Client: The target is a DUF5753 domain-containing protein from Pseudonocardiaceae.

Target sequence: MIPGLLQTEAYARAVHVLARHMTEPAGVDRKVSVRMRRQQRLTAEQDSLEFHAVISEAALRRIADTDLAEEQLRHLLAMAERPNVSVRVLPFRTGLHESMSGSFVLLDFAPEVSLPVAFQEYAVGGHLVDDQDVVAELSTLFDHLGRQSLDDEEAARLIANMLKRTR

Starting minibinder: SARPLGSIIMPREDKNGREHEVEIEITDKTVVVRVDGEVRLEKPLSEVTIESLKEDLRKVLAGLLPAAVEQILIYAEVLFDMLGL

Consultant: All structures and outcomes here are computed predictions, not experimental measurements.

Client: What does V78→A + L79→G do in the binder?

Consultant: It is predicted to be harmful, so the starting design remains the incumbent. Binder V78, in the second helix, rests against target L107 and L128, which alanine hardly reaches. Glycine gives up L79's faint contacts and may also destabilize the helix.

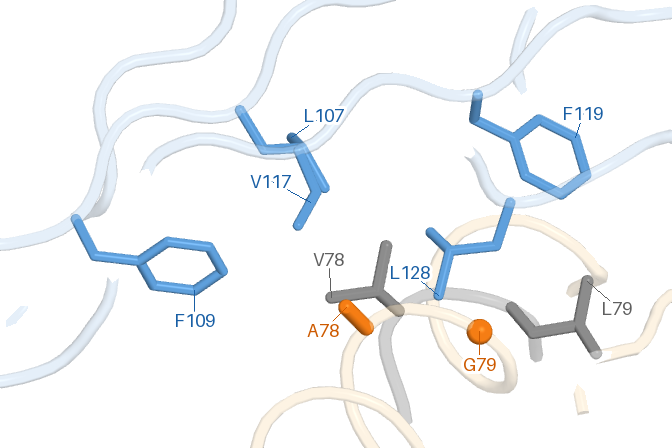
V78→A + L79→G near target L107, F119 and L128, with old side chains gray, new ones orange and target residues blue. In every panel, a dashed line is a polar contact in that particular model; the text goes by what most predictions agree on, which may be fewer bonds.

Client: And S46→H + V48→Y?

Consultant: This mutant is predicted to be harmless, but isn't kept. Both loop positions lose touch with target K31, including a backbone hydrogen bond from V48, suggesting those contacts are dispensable.

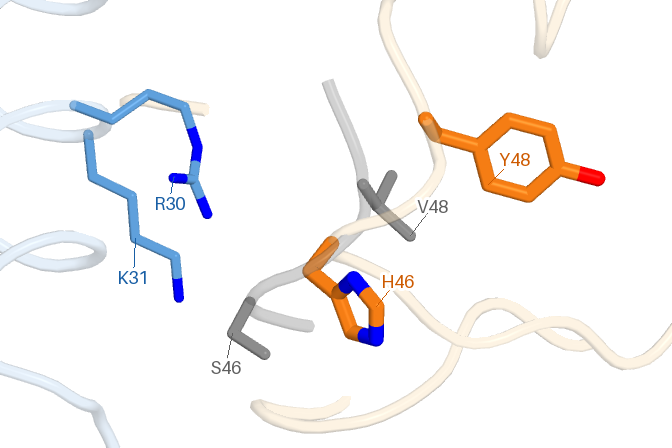
S46→H + V48→Y beside target R30 and K31.

Client: What about S46→K + L85→V?

Consultant: A predicted gain, and both changes carry forward. Terminal valine preserves the backbone hydrogen bond to target R38, while lysine finds no lasting partner. Binder D81 even loses its salt bridge to that arginine, so the contacts don't explain the improvement.

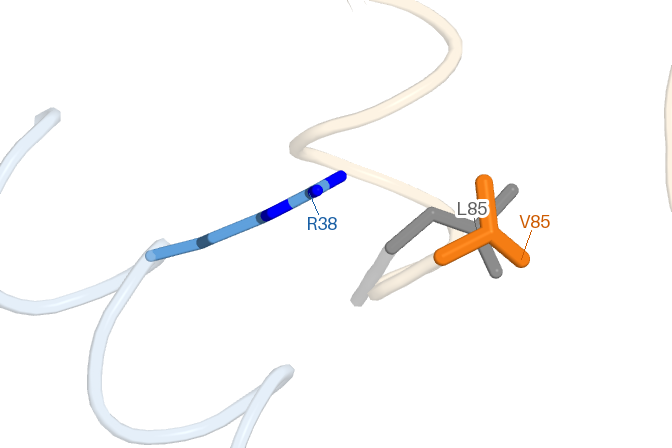
L85→V by target R38, with the old binder overlaid on the new pose.

Client: How does P11→K + Y75→N fare?

Consultant: It outperforms in silico and becomes the incumbent. Helix residue Y75 lies against target V117 and D130 and bonds to S114; the smaller asparagine hydrogen-bonds to D130 instead. Binder I74 gains packing against target V113 and S114. The strand's new lysine only grazes target D130, though its opposite charge may help.

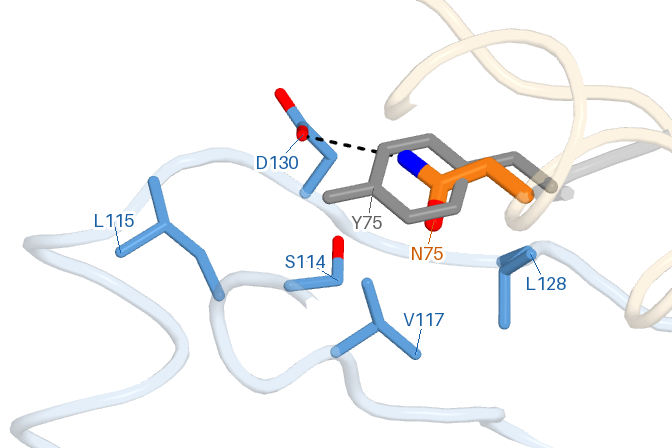
Y75→N among target S114, V117 and D130.

Client: Then N75→D + L83→E?

Consultant: That is predicted to bind worse. Aspartate replaces the hydrogen bond to target D130 with a probably repulsive pairing of negative charges. Glutamate forms a salt bridge with target R35 but sacrifices leucine's packing against target F119 and G125.

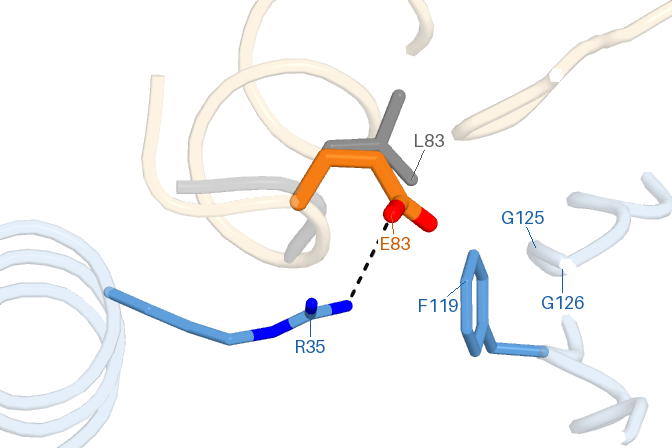
L83→E near target R35, F119 and G125.

Client: What happens with R12→A + G84→N?

Consultant: A predicted loss. Alanine removes the binder strand's salt bridge to target D130. Asparagine leans on target R35, which glycine merely brushes, but the terminal loop may need glycine's backbone freedom.

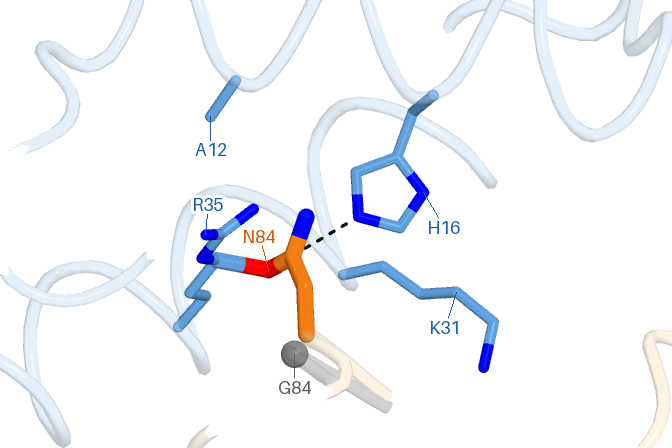
G84→N near target H16 and R35, with the old binder overlaid on the new pose.

Client: And N75→A + G84→N?

Consultant: It is predicted to diminish binding sharply. Alanine trades the hydrogen bond to target D130 for contact with L128, while the new asparagine bonds to target H16 and R35. The pose shifts, adding strand hydrogen bonds but pulling binder I74 off target V113 and S114. Extra hydrogen bonds apparently don't guarantee a better fit.

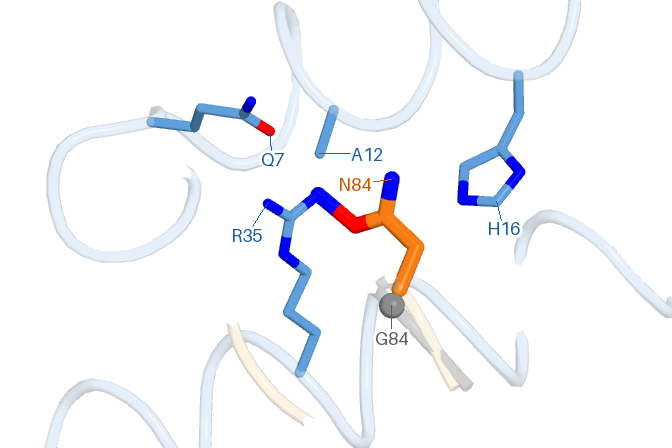
G84→N beside target H16 and R35, with the old binder superposed on the new pose.

Client: How about R12→A + M82→F?

Consultant: It underperforms in silico. Phenylalanine extends methionine's contact with target F119 to L5, V105 and L107. However, the salt bridge to target D130 goes, and binder I74 leaves target F109 and V113. Filling one hydrophobic patch may cost packing elsewhere.

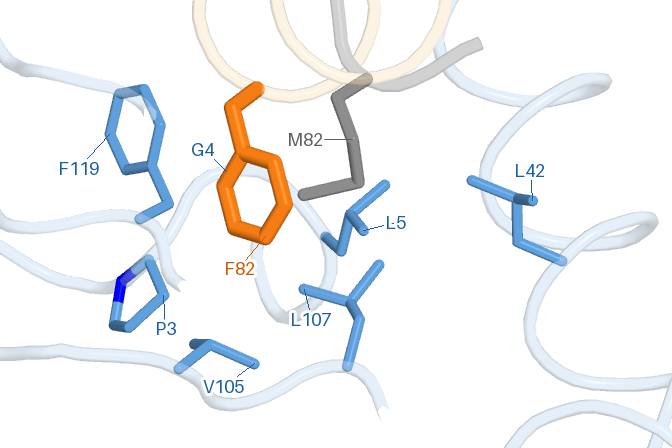
M82→F amid target L5, V105, L107 and F119.

Client: What does M10→R + M82→I give?

Consultant: A predicted loss. Arginine adds a salt bridge to target D130, and isoleucine reaches target L5. Yet the binder shifts, with I74 and L83 both losing contacts. Branched isoleucine may fit less easily than flexible methionine, though neither change is isolated.

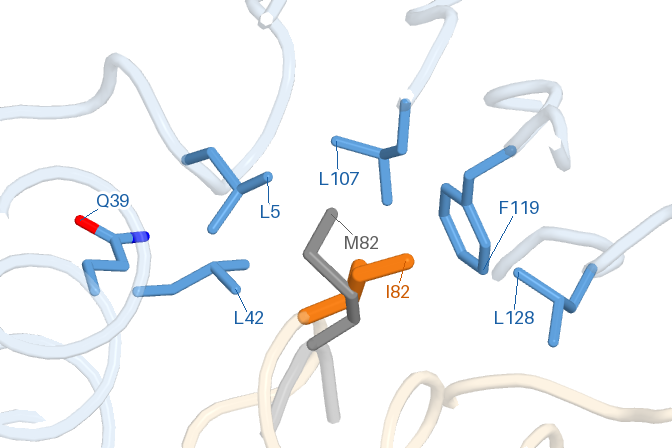
M82→I near target L5 and F119.

Client: And S7→D + L83→H?

Consultant: Predicted to be harmless, leaving the incumbent in place. Aspartate retains a hydrogen bond to target H127 and backbone pairing with L128. Histidine still lies against target F119, so the important contacts seem to survive.

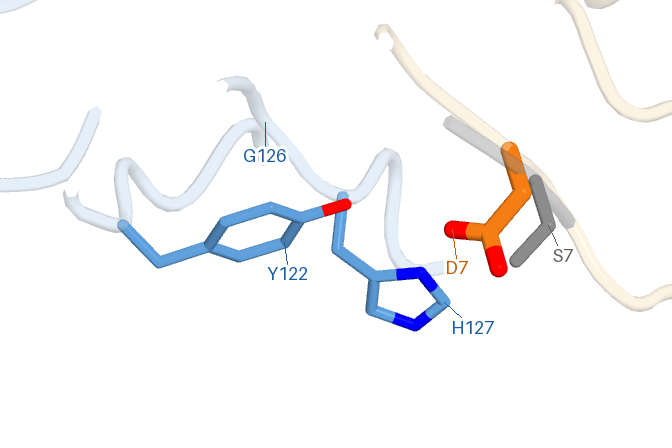
S7→D beside target G126 and H127.

Client: What about I74→D + V85→I?

Consultant: It is predicted to be harmful. Binder I74 covers target F109, V113 and S114, a largely nonpolar patch that charged aspartate abandons. The terminal isoleucine also loses valine's backbone bond to target R38.

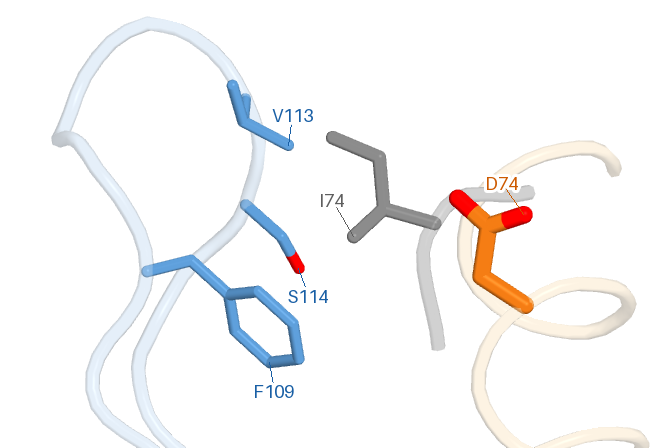
I74→D by target F109, V113 and S114.

Client: How does M82→F + L83→N compare?

Consultant: It is predicted to bind worse. Phenylalanine again broadens the hydrophobic contact, but asparagine swaps leucine's packing against target F119 and G125 for a bond to the G126 backbone. Either the ring's bulk or the lost packing could be responsible.

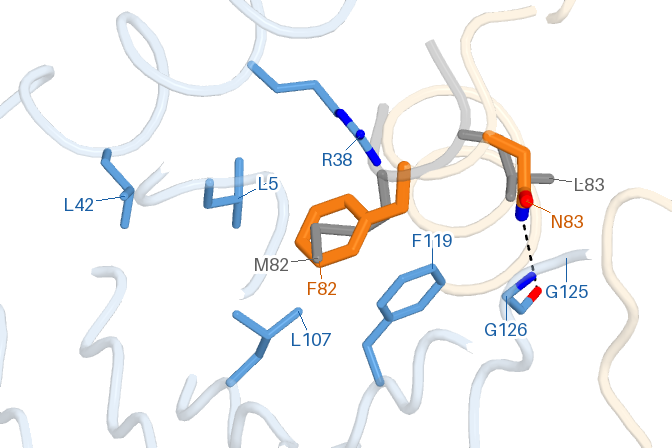
M82→F + L83→N around target L107, F119 and G126.

Client: Next, I8→M + V78→T?

Consultant: This is predicted to boost binding, and both changes stay. Threonine is about valine's size and still contacts target L128, but also meets L107 and hydrogen-bonds to R41, plausibly suiting a border between nonpolar and charged surfaces. Methionine maintains the strand's contact with target L128, and binder S7 regains backbone pairing with target G126.

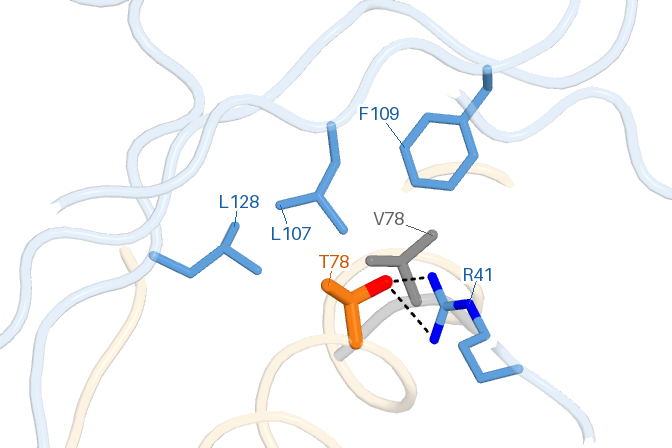
V78→T among target R41, L107 and L128.

Client: And P4→M + V48→E?

Consultant: Predicted to be helpful, making it the incumbent. Methionine, like proline, only skims target V124, and glutamate loses valine's backbone bond to target R30. The benefit may come through their loop neighbors: binder R3 now bonds to the backbone of target R20, while binder E47 meets target V34 and forms a salt bridge with R37.

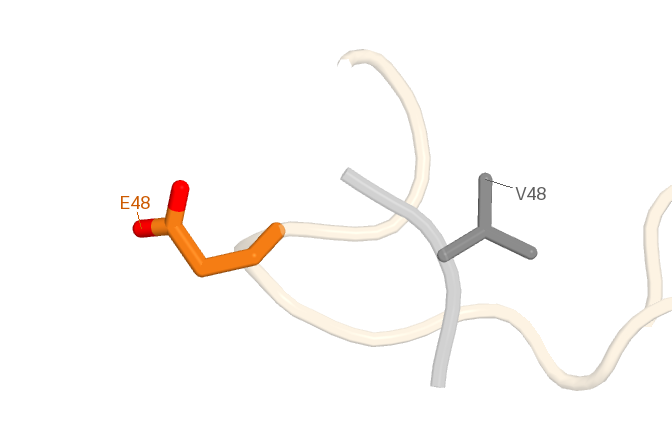
V48→E, with the old binder overlaid on the new pose and no target residue close enough to draw.

Client: What comes of K11→H + D81→I?

Consultant: A large predicted loss. Binder D81 sits against target R38 and R41, forming a salt bridge with the latter. Isoleucine touches target R38 and L42 but cannot balance the arginines' charge. That seems likelier to matter than losing lysine's faint contact with target D130, though the changes aren't separated.

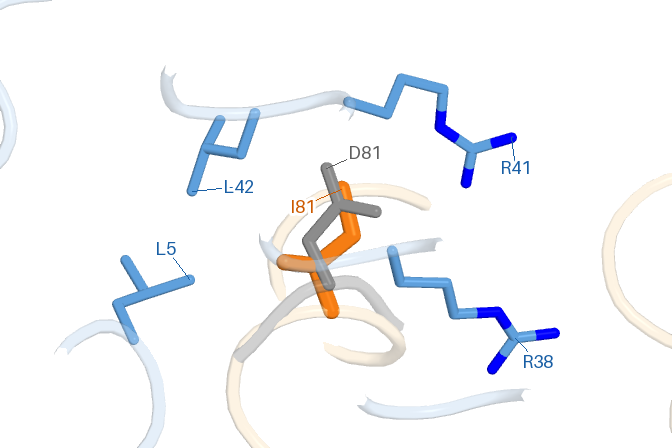
D81→I near target R38, R41 and L42.

Client: How about I74→P + L83→E?

Consultant: It is predicted to bind far worse. No reliable bound arrangement emerges, so contacts can't explain it. Proline probably disturbs the helix, and both changes replace side chains that cover nonpolar target surface.

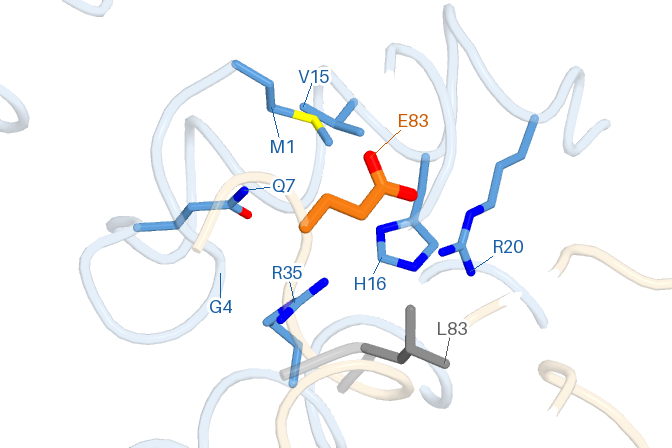
L83→E near target H16, R20 and R35, with the mutant laid onto the earlier pose.

Client: And M8→L + M82→Q?

Consultant: It performs about equally in silico and isn't adopted. Leucine preserves contact with target L128. Glutamine keeps the packing against target F119 and the backbone bond to R35, but loses methionine's other hydrophobic contacts. A flexible, methionine-like shape may be enough here.

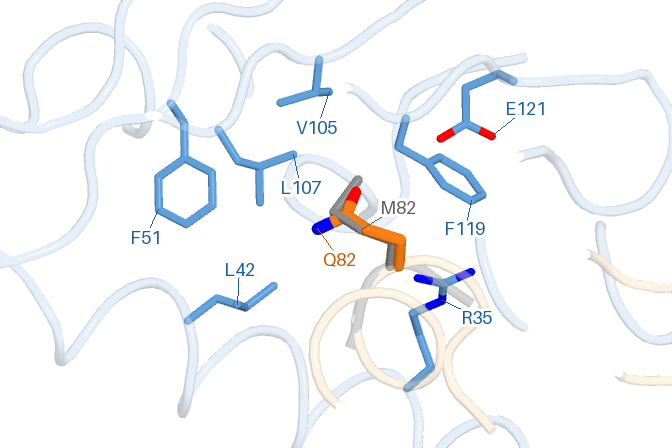
M82→Q among target R35, L107 and F119.

Client: What about E47→R + I74→N?

Consultant: It underperforms in silico. Arginine removes the salt bridge to target R37 and brings a like charge. Asparagine still touches target F109, V113 and S114, but its polar amide probably suits them less than isoleucine does.

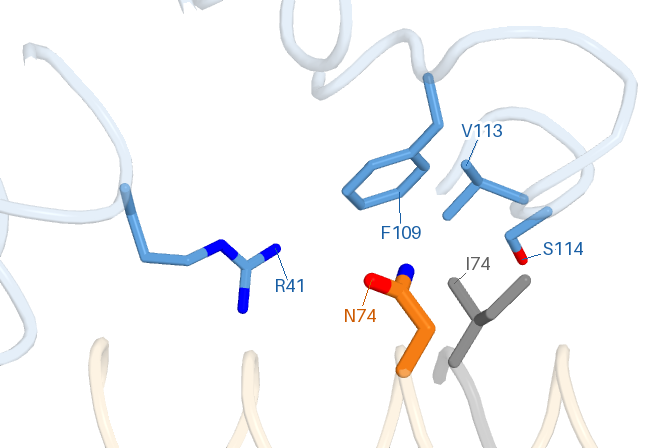
I74→N against target F109, V113 and S114.

Client: Which design comes out best?

Consultant: The incumbent carrying P4→M + I8→M + P11→K + S46→K + V48→E + Y75→N + V78→T + L85→V. It is predicted to bind far better than the start, with a confidently modelled interface.

Its sequence: SARMLGSMIMKREDKNGREHEVEIEITDKTVVVRVDGEVRLEKPLKEETIESLKEDLRKVLAGLLPAAVEQILINAETLFDMLGV

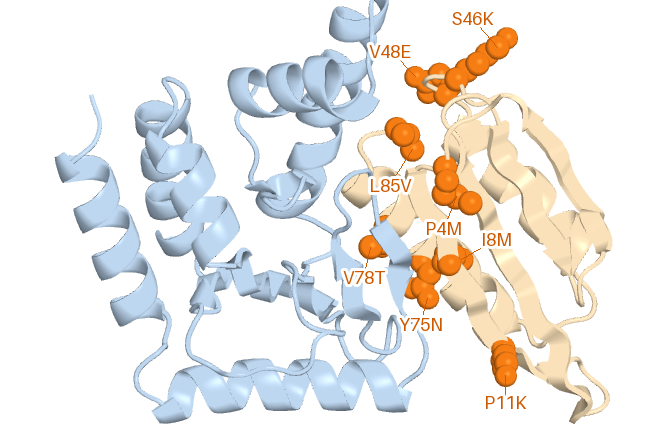
The final complex, with the target pale blue, the binder pale orange and side chains differing from the start as orange spheres.

Client: So what does this target want from a binder?

Consultant: The predictions favor a strand and a helix working together, although paired changes leave individual preferences as inferences. On the strand, binder L5 and S7 pair with the target's backbone at G126 and L128, a hydrophobic residue at 8 covers target L128, and binder R12 offers positive charge to target D130.

Along the binder's helix, they favor hydrophobic isoleucine at 74 against target F109 and V113, neutral asparagine at 75, and threonine at 78 with aspartate at 81 facing target R41. Target F119 is best served by flexible methionine or glutamine at 82 and leucine or histidine at 83. In the loops, binder E47 complements target R37, and binder V85 offers its backbone to target R38.

They disfavor mutants that shrink binder 78 and 79, put polar residues or proline at 74, or place aspartate or alanine at 75. The same goes for phenylalanine or isoleucine at 82, glutamate or asparagine at 83, asparagine at 84, and removing the salt bridges at 12, 47 or 81.